Replacements in a minibinder against a VOC family protein

The target is a VOC family protein from Actinomycetes: MERTPERPWLIRAFHNMIPAPRPAQRAREEESDEEPAVDGATVRPKLRHLAIVARDPEQLARFYTSVFAMELFHRDPDGSCFLSDGYLSLALIKHRLDGDIPVGMNHFGFHITDTAATSEALAAAGTPKPAERFTNRPFAEYRAMDPEGNWFDLSEHGFGGRRAQSGSAGRG

The starting binder is: GEEYYSFDEALAVARRYLAEKDPRLRNPNRFMEAINEVFKELKKRLGPELVESLQGYAPKAALLEALDAYLARR

Here is the predicted structure of the unmutated complex.
């Protein structure tokens, strides 16, 4: 069952705000420093993804859903769980003993609008060329490094779990 | 264990394996150049239908073969 975009916390936050229509209309009517970007065609990259390697992704998924009201929108067959708060995709990647990935924070990701332009900017900054995943998946299409070797994903399609996006799953 | 690495696992295994065989590949730029060639070789060995069906997972044996092929060409 797809959760409707009703937001109980929005009702409680109503206390000090000008009454507004639905949140998307409210975002346009509330004075802000910039126009909201349109998903899939945004002109500015956005930090939209975090991935944690977890010993027990199901337990962590229950923690984040119960404490922070995040929505579980996808599970991988290996037990990994993918959560969202409507803007950020949080991947809880199953830790495997024969894998060479430590428990903890693993990578982050940017939703971008122009992969070629981003790749040129990375090259101009002296960072390595992004590695393409060896499949043509529409999510997390490229993996890159910052100058200190921190991993991040680049995706023109986003990471899933956003209310304005199609129902496709995000992956880390 | 598993017969496949996830994408993140493939990157970690490749980083360790390449650095053990050629310590210069610890350098981020050299590593990323290497991994791009290794993934290109892996895709070639697997073919487009299998690559699509694997959804980003890498068969362990094929990844090791692609790594060795890359190292042999150097």
């Amino acid at each position: 069952m797809e959760r409707t975009p009703e937001r109980p916390w929005l009702i409680r936050a109503f206390h000090n705000m000008i009454p507004a229509p639905r949140p998307a209309q409210r975002a346009r009517e509330e004075e802000s420093d910039e126009e909201p970007a349109v998903d899939g065609a945004t002109v500015r990259p956005k930090l939209r993804h975090l991935a944690i390697v977890a010993r027990d992704p199901e337990q962590l998924a229950r923690f984040y859903t119960s404490v922070f009201a995040m929505e579980l929108f996808h599970r991988d067959p290996d037990g990994s769980c993918f959560l969202s708060d409507g803007y950020l995709s949080l991947a809880l990647i199953k830790h495997r003993l024969d894998g060479d990935i430590p428990v903890g924070m693993n990578h982050f990701g940017f939703h971008i609008t122009d992969t070629a332009a981003t790749s040129e900017a990375l090259a101009a900054a002296g960072t390595p060329k992004p590695a393409e995943r060896f499949t043509n998946r529409p999510f997390a299409e490229y993996r890159a490094m910052d100058p200190e070797g921190n991993w991040f994903d680049l995706s023109e399609h986003g990471f899933g779990g956003r209310r304005a996006q199609s129902g496709s799953a995000g992956r880390g | 264990g598993e017969e496949y690495y996830s994408f993140d696992e493939a990157l970690a295994v490749a980083r360790r394996y390449l650095a053990e065989k050629d310590p210069r590949l610890r350098n981020p730029n050299r590593f990323m150049e290497a991994i791009n060639e290794v993934f290109k070789e892996l895709k070639k060995r697997l073919g487009p239908e299998l690559v699509e069906s694997l959804q980003g997972y890498a068969p362990k044996a094929a990844l090791l073969e692609a790594l060795d092929a890359y190292l042999a060409r150097r």

All structures and binding outcomes described here are computed predictions, not measurements.

Candidate 1. The starting binder, our first template, receives F7M in helix 1 and L42Y and K43R in helix 2, which are predicted to impair binding severely. In the template, F7 lies against target R133 and R143, L42 and K43 both touch target F134, and K43 forms a salt bridge with target E132. Larger side chains may crowd F134, but the candidate cannot be placed reliably enough to tell.

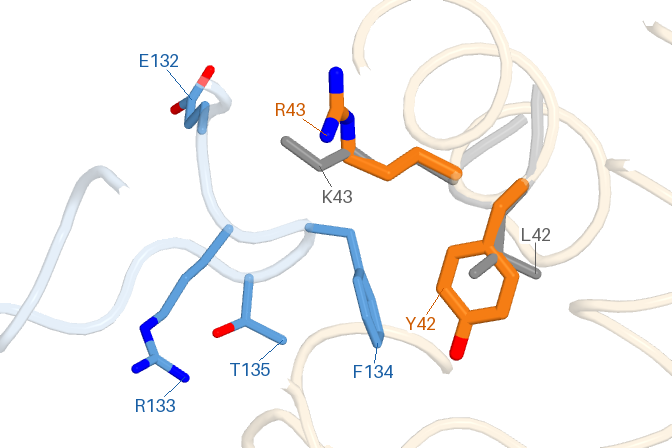
K43R and L42Y near target E132, R133 and F134, with old side chains gray, new ones orange and target residues blue. Throughout, dashed lines are the polar contacts of just the one model drawn; the text goes by what most predictions agree on, which may be fewer bonds.

Candidate 2. E2R, Y57F and K60H together are predicted to impair binding, and the pose is uncertain. Binder E2 and Y57 only graze the target, whereas K60 in helix 3 pairs with target D98. A mostly neutral histidine would probably give up that salt bridge.

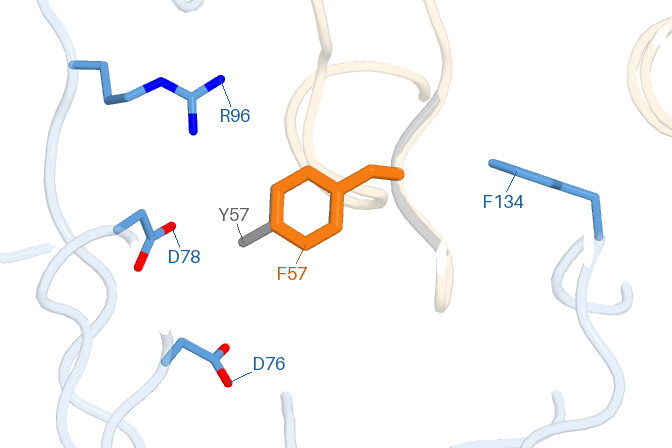
Y57F with target D76, D78, R96 and F134.

Candidate 3. A single replacement in helix 1, R15M, is predicted to improve binding. The arginine hardly reaches target M145, G149 and W151, while the methionine rests on target F14, suggesting that a nonpolar side chain suits this spot. The binder shifts: F7 reaches target F134, N36 hydrogen-bonds to the backbone of target E132, and K43 trades its salt bridge for a hydrogen bond to target N136. This becomes the template.

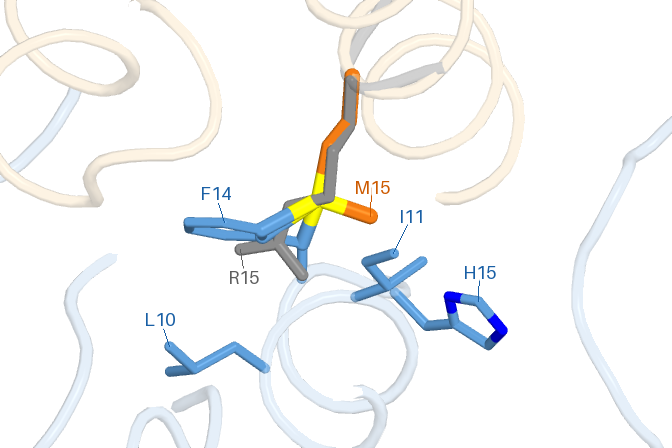
R15M with target L10, I11, F14 and H15.

Candidate 4. F7Y comes with the loop replacements R26L and V51E, and the set is predicted to impair binding greatly. Y7 keeps the phenylalanine's partners, L26 gains target W9 and M17, and E51 stays beside target T135 and N136. Binder M32 loses target P130, but the contacts do not explain so large a setback.

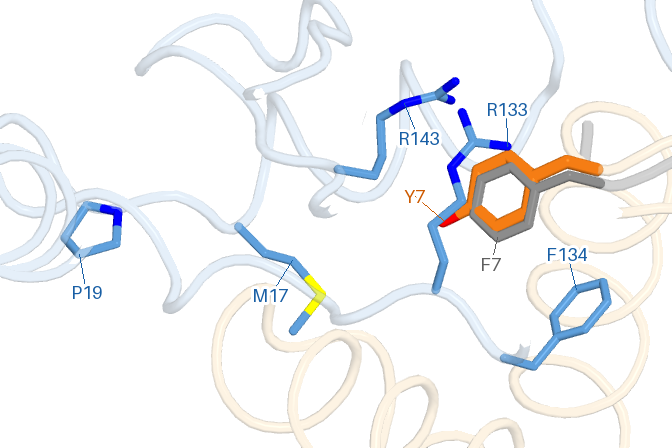
F7Y with target R133, F134 and R143.

Candidate 5. On its own, K43Y in helix 2 is predicted to impair binding. The tyrosine still hydrogen-bonds to target N136, but the pose moves and the lysine's contact with target F134 is gone. A flexible chain may fit along that ring better than a second ring does.

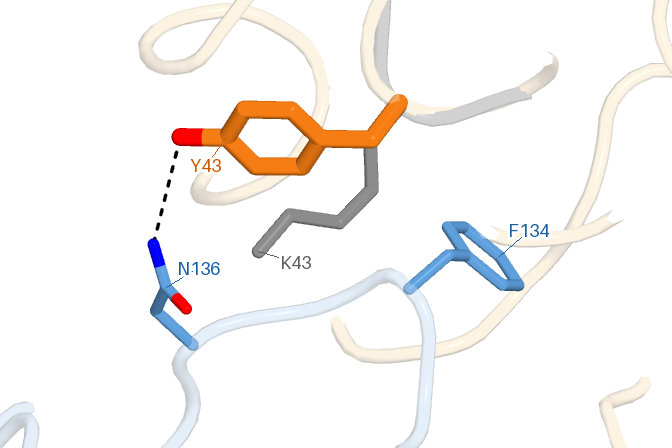
K43Y with target F134 and N136.

Candidate 6. Combining Y4D in strand 1 with N29Y and N36M in helix 2 is predicted to impair binding sharply. In the template, Y4 skims target R96, N29 sits on target P128, and N36 hydrogen-bonds to the target backbone at P130 and E132. A methionine side chain cannot donate such bonds, a plausible cost, although no dependable pose emerges.

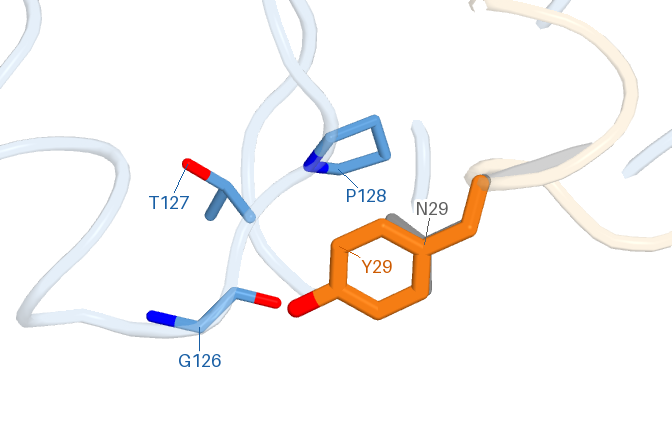
N29Y with target G126, T127 and P128.

Candidate 7. L11V, E52D and Y57T shorten three side chains and are predicted to impair binding heavily. Binder L11 normally meets target R143 and W151, E52 pairs with target R137, and Y57 in strand 2 hydrogen-bonds to target D76 and D78. The new residues may fall short of these partners, though their placement is uncertain.

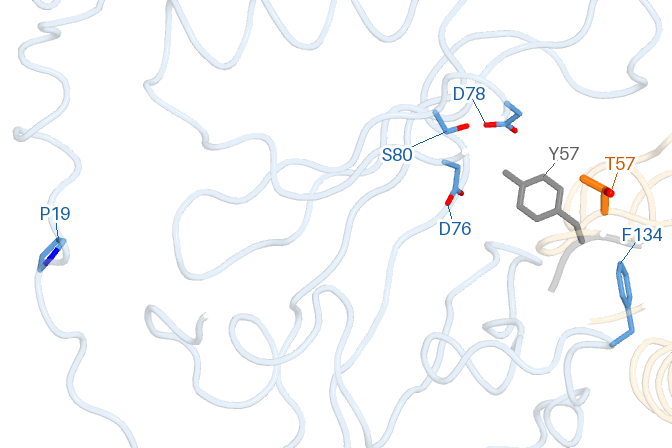
Y57T with target D76, D78 and S80.

Candidate 8. Y5R in strand 1, N29Q in helix 2 and L54N in the following loop are predicted to improve binding. R5 brings a positive charge close to target R96, hardly an obvious benefit, and Q29 simply keeps target P128. L54 has no stable partner, but N54 nestles against target H74, F82 and F139 and hydrogen-bonds to target R137 and, through its backbone, D76. As the pose adjusts, binder S53 and Q55 gain hydrogen bonds to R137 and D76, respectively. The newly engaged loop is the likeliest explanation, although no replacement is tested alone. All three join M15 in the template.

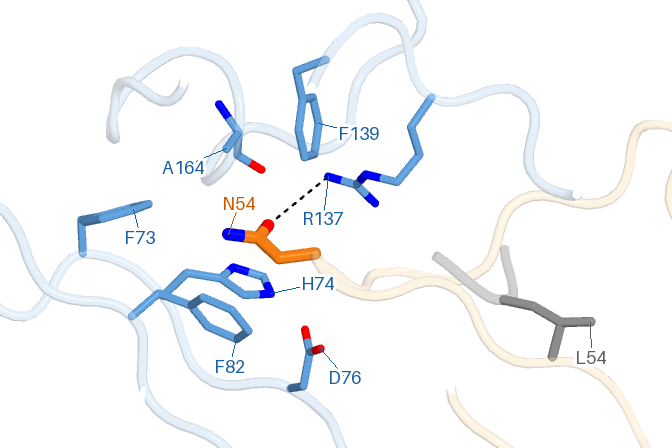
L54N with target H74, D76, F82, R137 and F139.

Candidate 9. The replacements F7A, M15V and N54Y are predicted to impair binding severely, leaving no trustworthy pose. Alanine removes the ring that lies against target R133, F134 and R143, and valine shortens a side chain that now reaches target L10. Tyrosine may also be too bulky for the niche that binder N54 occupies.

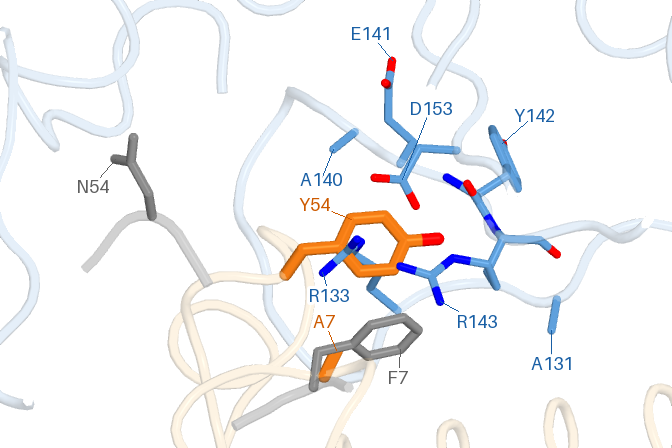
N54Y and F7A with target A131, R133, Y142 and R143.

Candidate 10. P23D, in the loop between helices 1 and 2, is predicted to impair binding. Neither residue makes a lasting target contact, yet the binder shifts and its N54 loses target H74, F82 and the backbone bond to D76. The effect looks indirect, perhaps because proline's rigidity helps set the binder's shape.

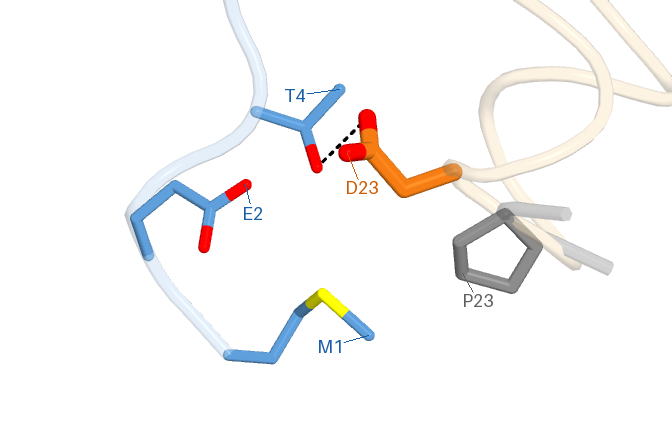
P23D with target M1, E2 and T4.

Candidate 11. Together, P28A, V51Q and A58N are predicted to impair binding greatly. A28 retains target M145 and adds I18, while binder position 51 has no steady partner before or after. In strand 2, A58 touches target F134 and N58 does not, so a small side chain may fit better there. The nearby loop also loosens, with S53 and N54 losing their backbone bonds to the target.

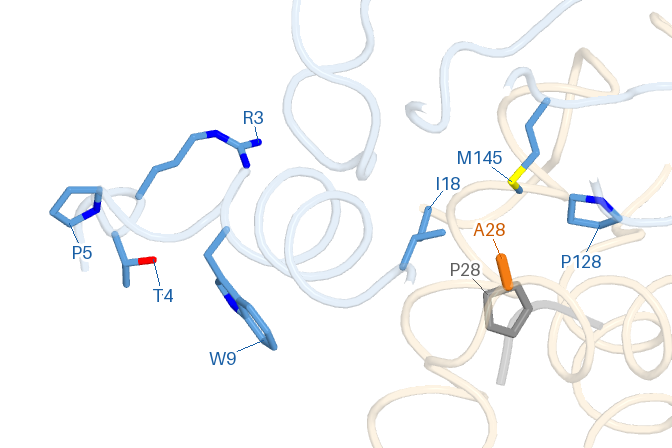
P28A with target I18, P128 and M145.

Candidate 12. Three consecutive loop replacements, S53Y, N54D and Q55F, are predicted to impair binding sharply. D54 forms a salt bridge with target R137 but gives up the asparagine's other partners. Neither aromatic residue finds a stable contact, whereas S53 bonds to R137, and Q55 bonds to target D76 and S80 while lying against F82 and I93. One new charge pair apparently cannot make up for that network.

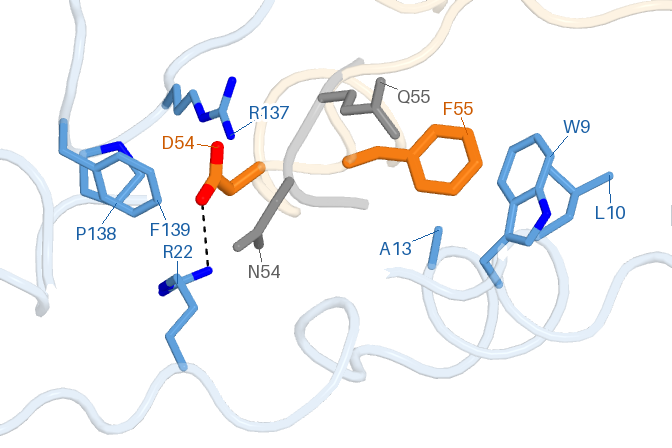
N54D and Q55F with target R137, P138 and F139.

Candidate 13. E9A, M32D and S53Y are predicted to impair binding heavily, with no reliable placement on the target. E9A removes a salt bridge from helix 1 to target R96. M32D puts a carboxylate where helix 2 meets target P128, A131, M145 and W151, and burying a charge on that nonpolar patch is probably costly.

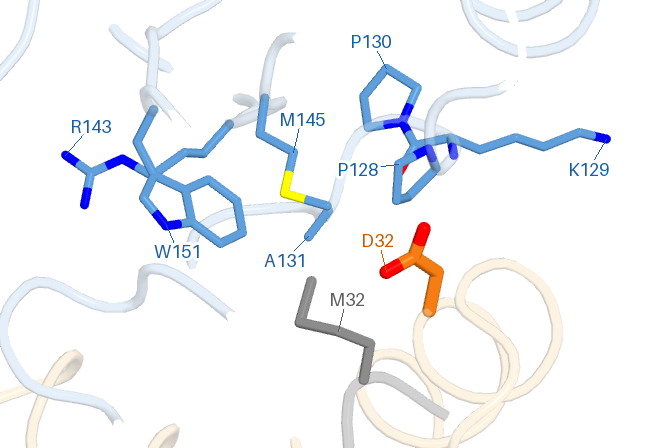
M32D with target P128, A131, M145 and W151.

Candidate 14. Introducing A12S, K43N and E52K is predicted to impair binding by a wide margin. S12 adds a hydrogen bond to the backbone of target D100, N43 still touches target F134, and K52 loses the glutamate's marginal contacts. However, the binder moves, and its F7, A10 and L42 all leave F134, which may outweigh the added bond.

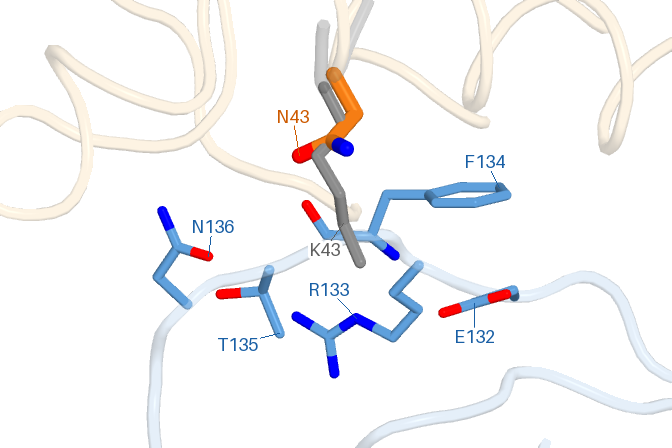
K43N with target R133, F134 and N136.

Candidate 15. N27K, P28Q and L46V, around the two ends of helix 2, are predicted to impair binding severely. Of the original residues, only P28 has a firm contact, with target M145. Proline may also help start the helix, but without a credible pose the cause stays open.

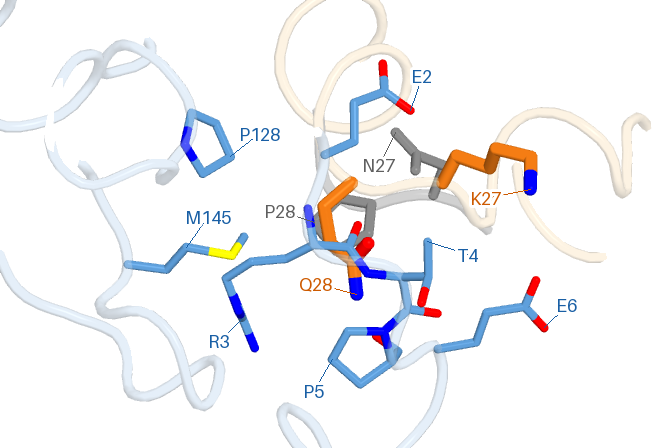
P28Q and N27K with target P128 and M145.

Candidate 16. F7Y returns with R26K and N27D, a combination predicted to impair binding greatly. Neither loop position holds the target before or after. Y7 keeps target R133 and R143 but loses F134, and in the shifted pose binder S53 and N54 lose their backbone bonds. Both candidates carrying F7Y fare badly, which hints that the hydroxyl is unwelcome, though neither isolates it.

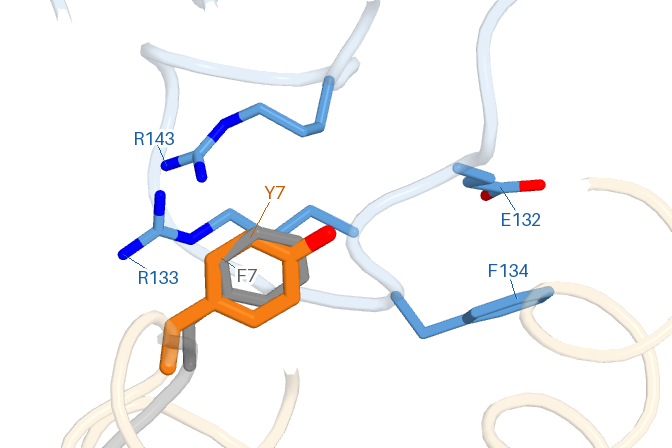
F7Y with target E132, R133, F134 and R143.

The best design overall is candidate 8, whose R15M, Y5R, N29Q and L54N are together predicted to improve binding greatly over the start: GEEYRSFDEALAVAMRYLAEKDPRLRNPQRFMEAINEVFKELKKRLGPELVESNQGYAPKAALLEALDAYLARR

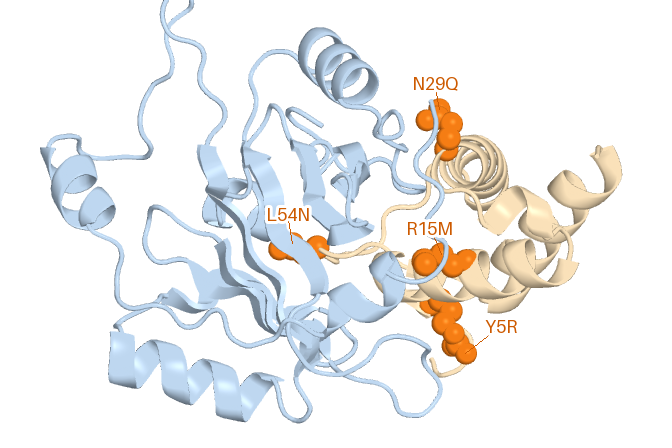
The final complex, with the target pale blue, the binder pale orange and side chains that differ from the start as orange spheres.

The predictions favor a binder that surrounds target F134 with F7, A10, F39, L42, K43 and A58, and covers the patch around target M145 and W151 with nonpolar L11, P28, F31 and M32. Methionine is preferred to arginine at binder position 15. Binder D8, E9 and R16 supply complementary charges to target R143, R96 and D100, respectively. Hydrogen bonds complete the modelled interface: binder N36 reaches the target backbone, while S53, N54, Q55 and Y57, all polar and uncharged, engage the region of target D76, D78, S80 and R137.

The clearest things to avoid, because they are tested singly, are tyrosine at binder position 43 and aspartate in place of P23, even though that proline has no steady target contact. With less certainty, the predictions also disfavor changing binder F7, putting a charge at 32, shortening L11 or Y57, and placing aromatic rings at 53 to 55.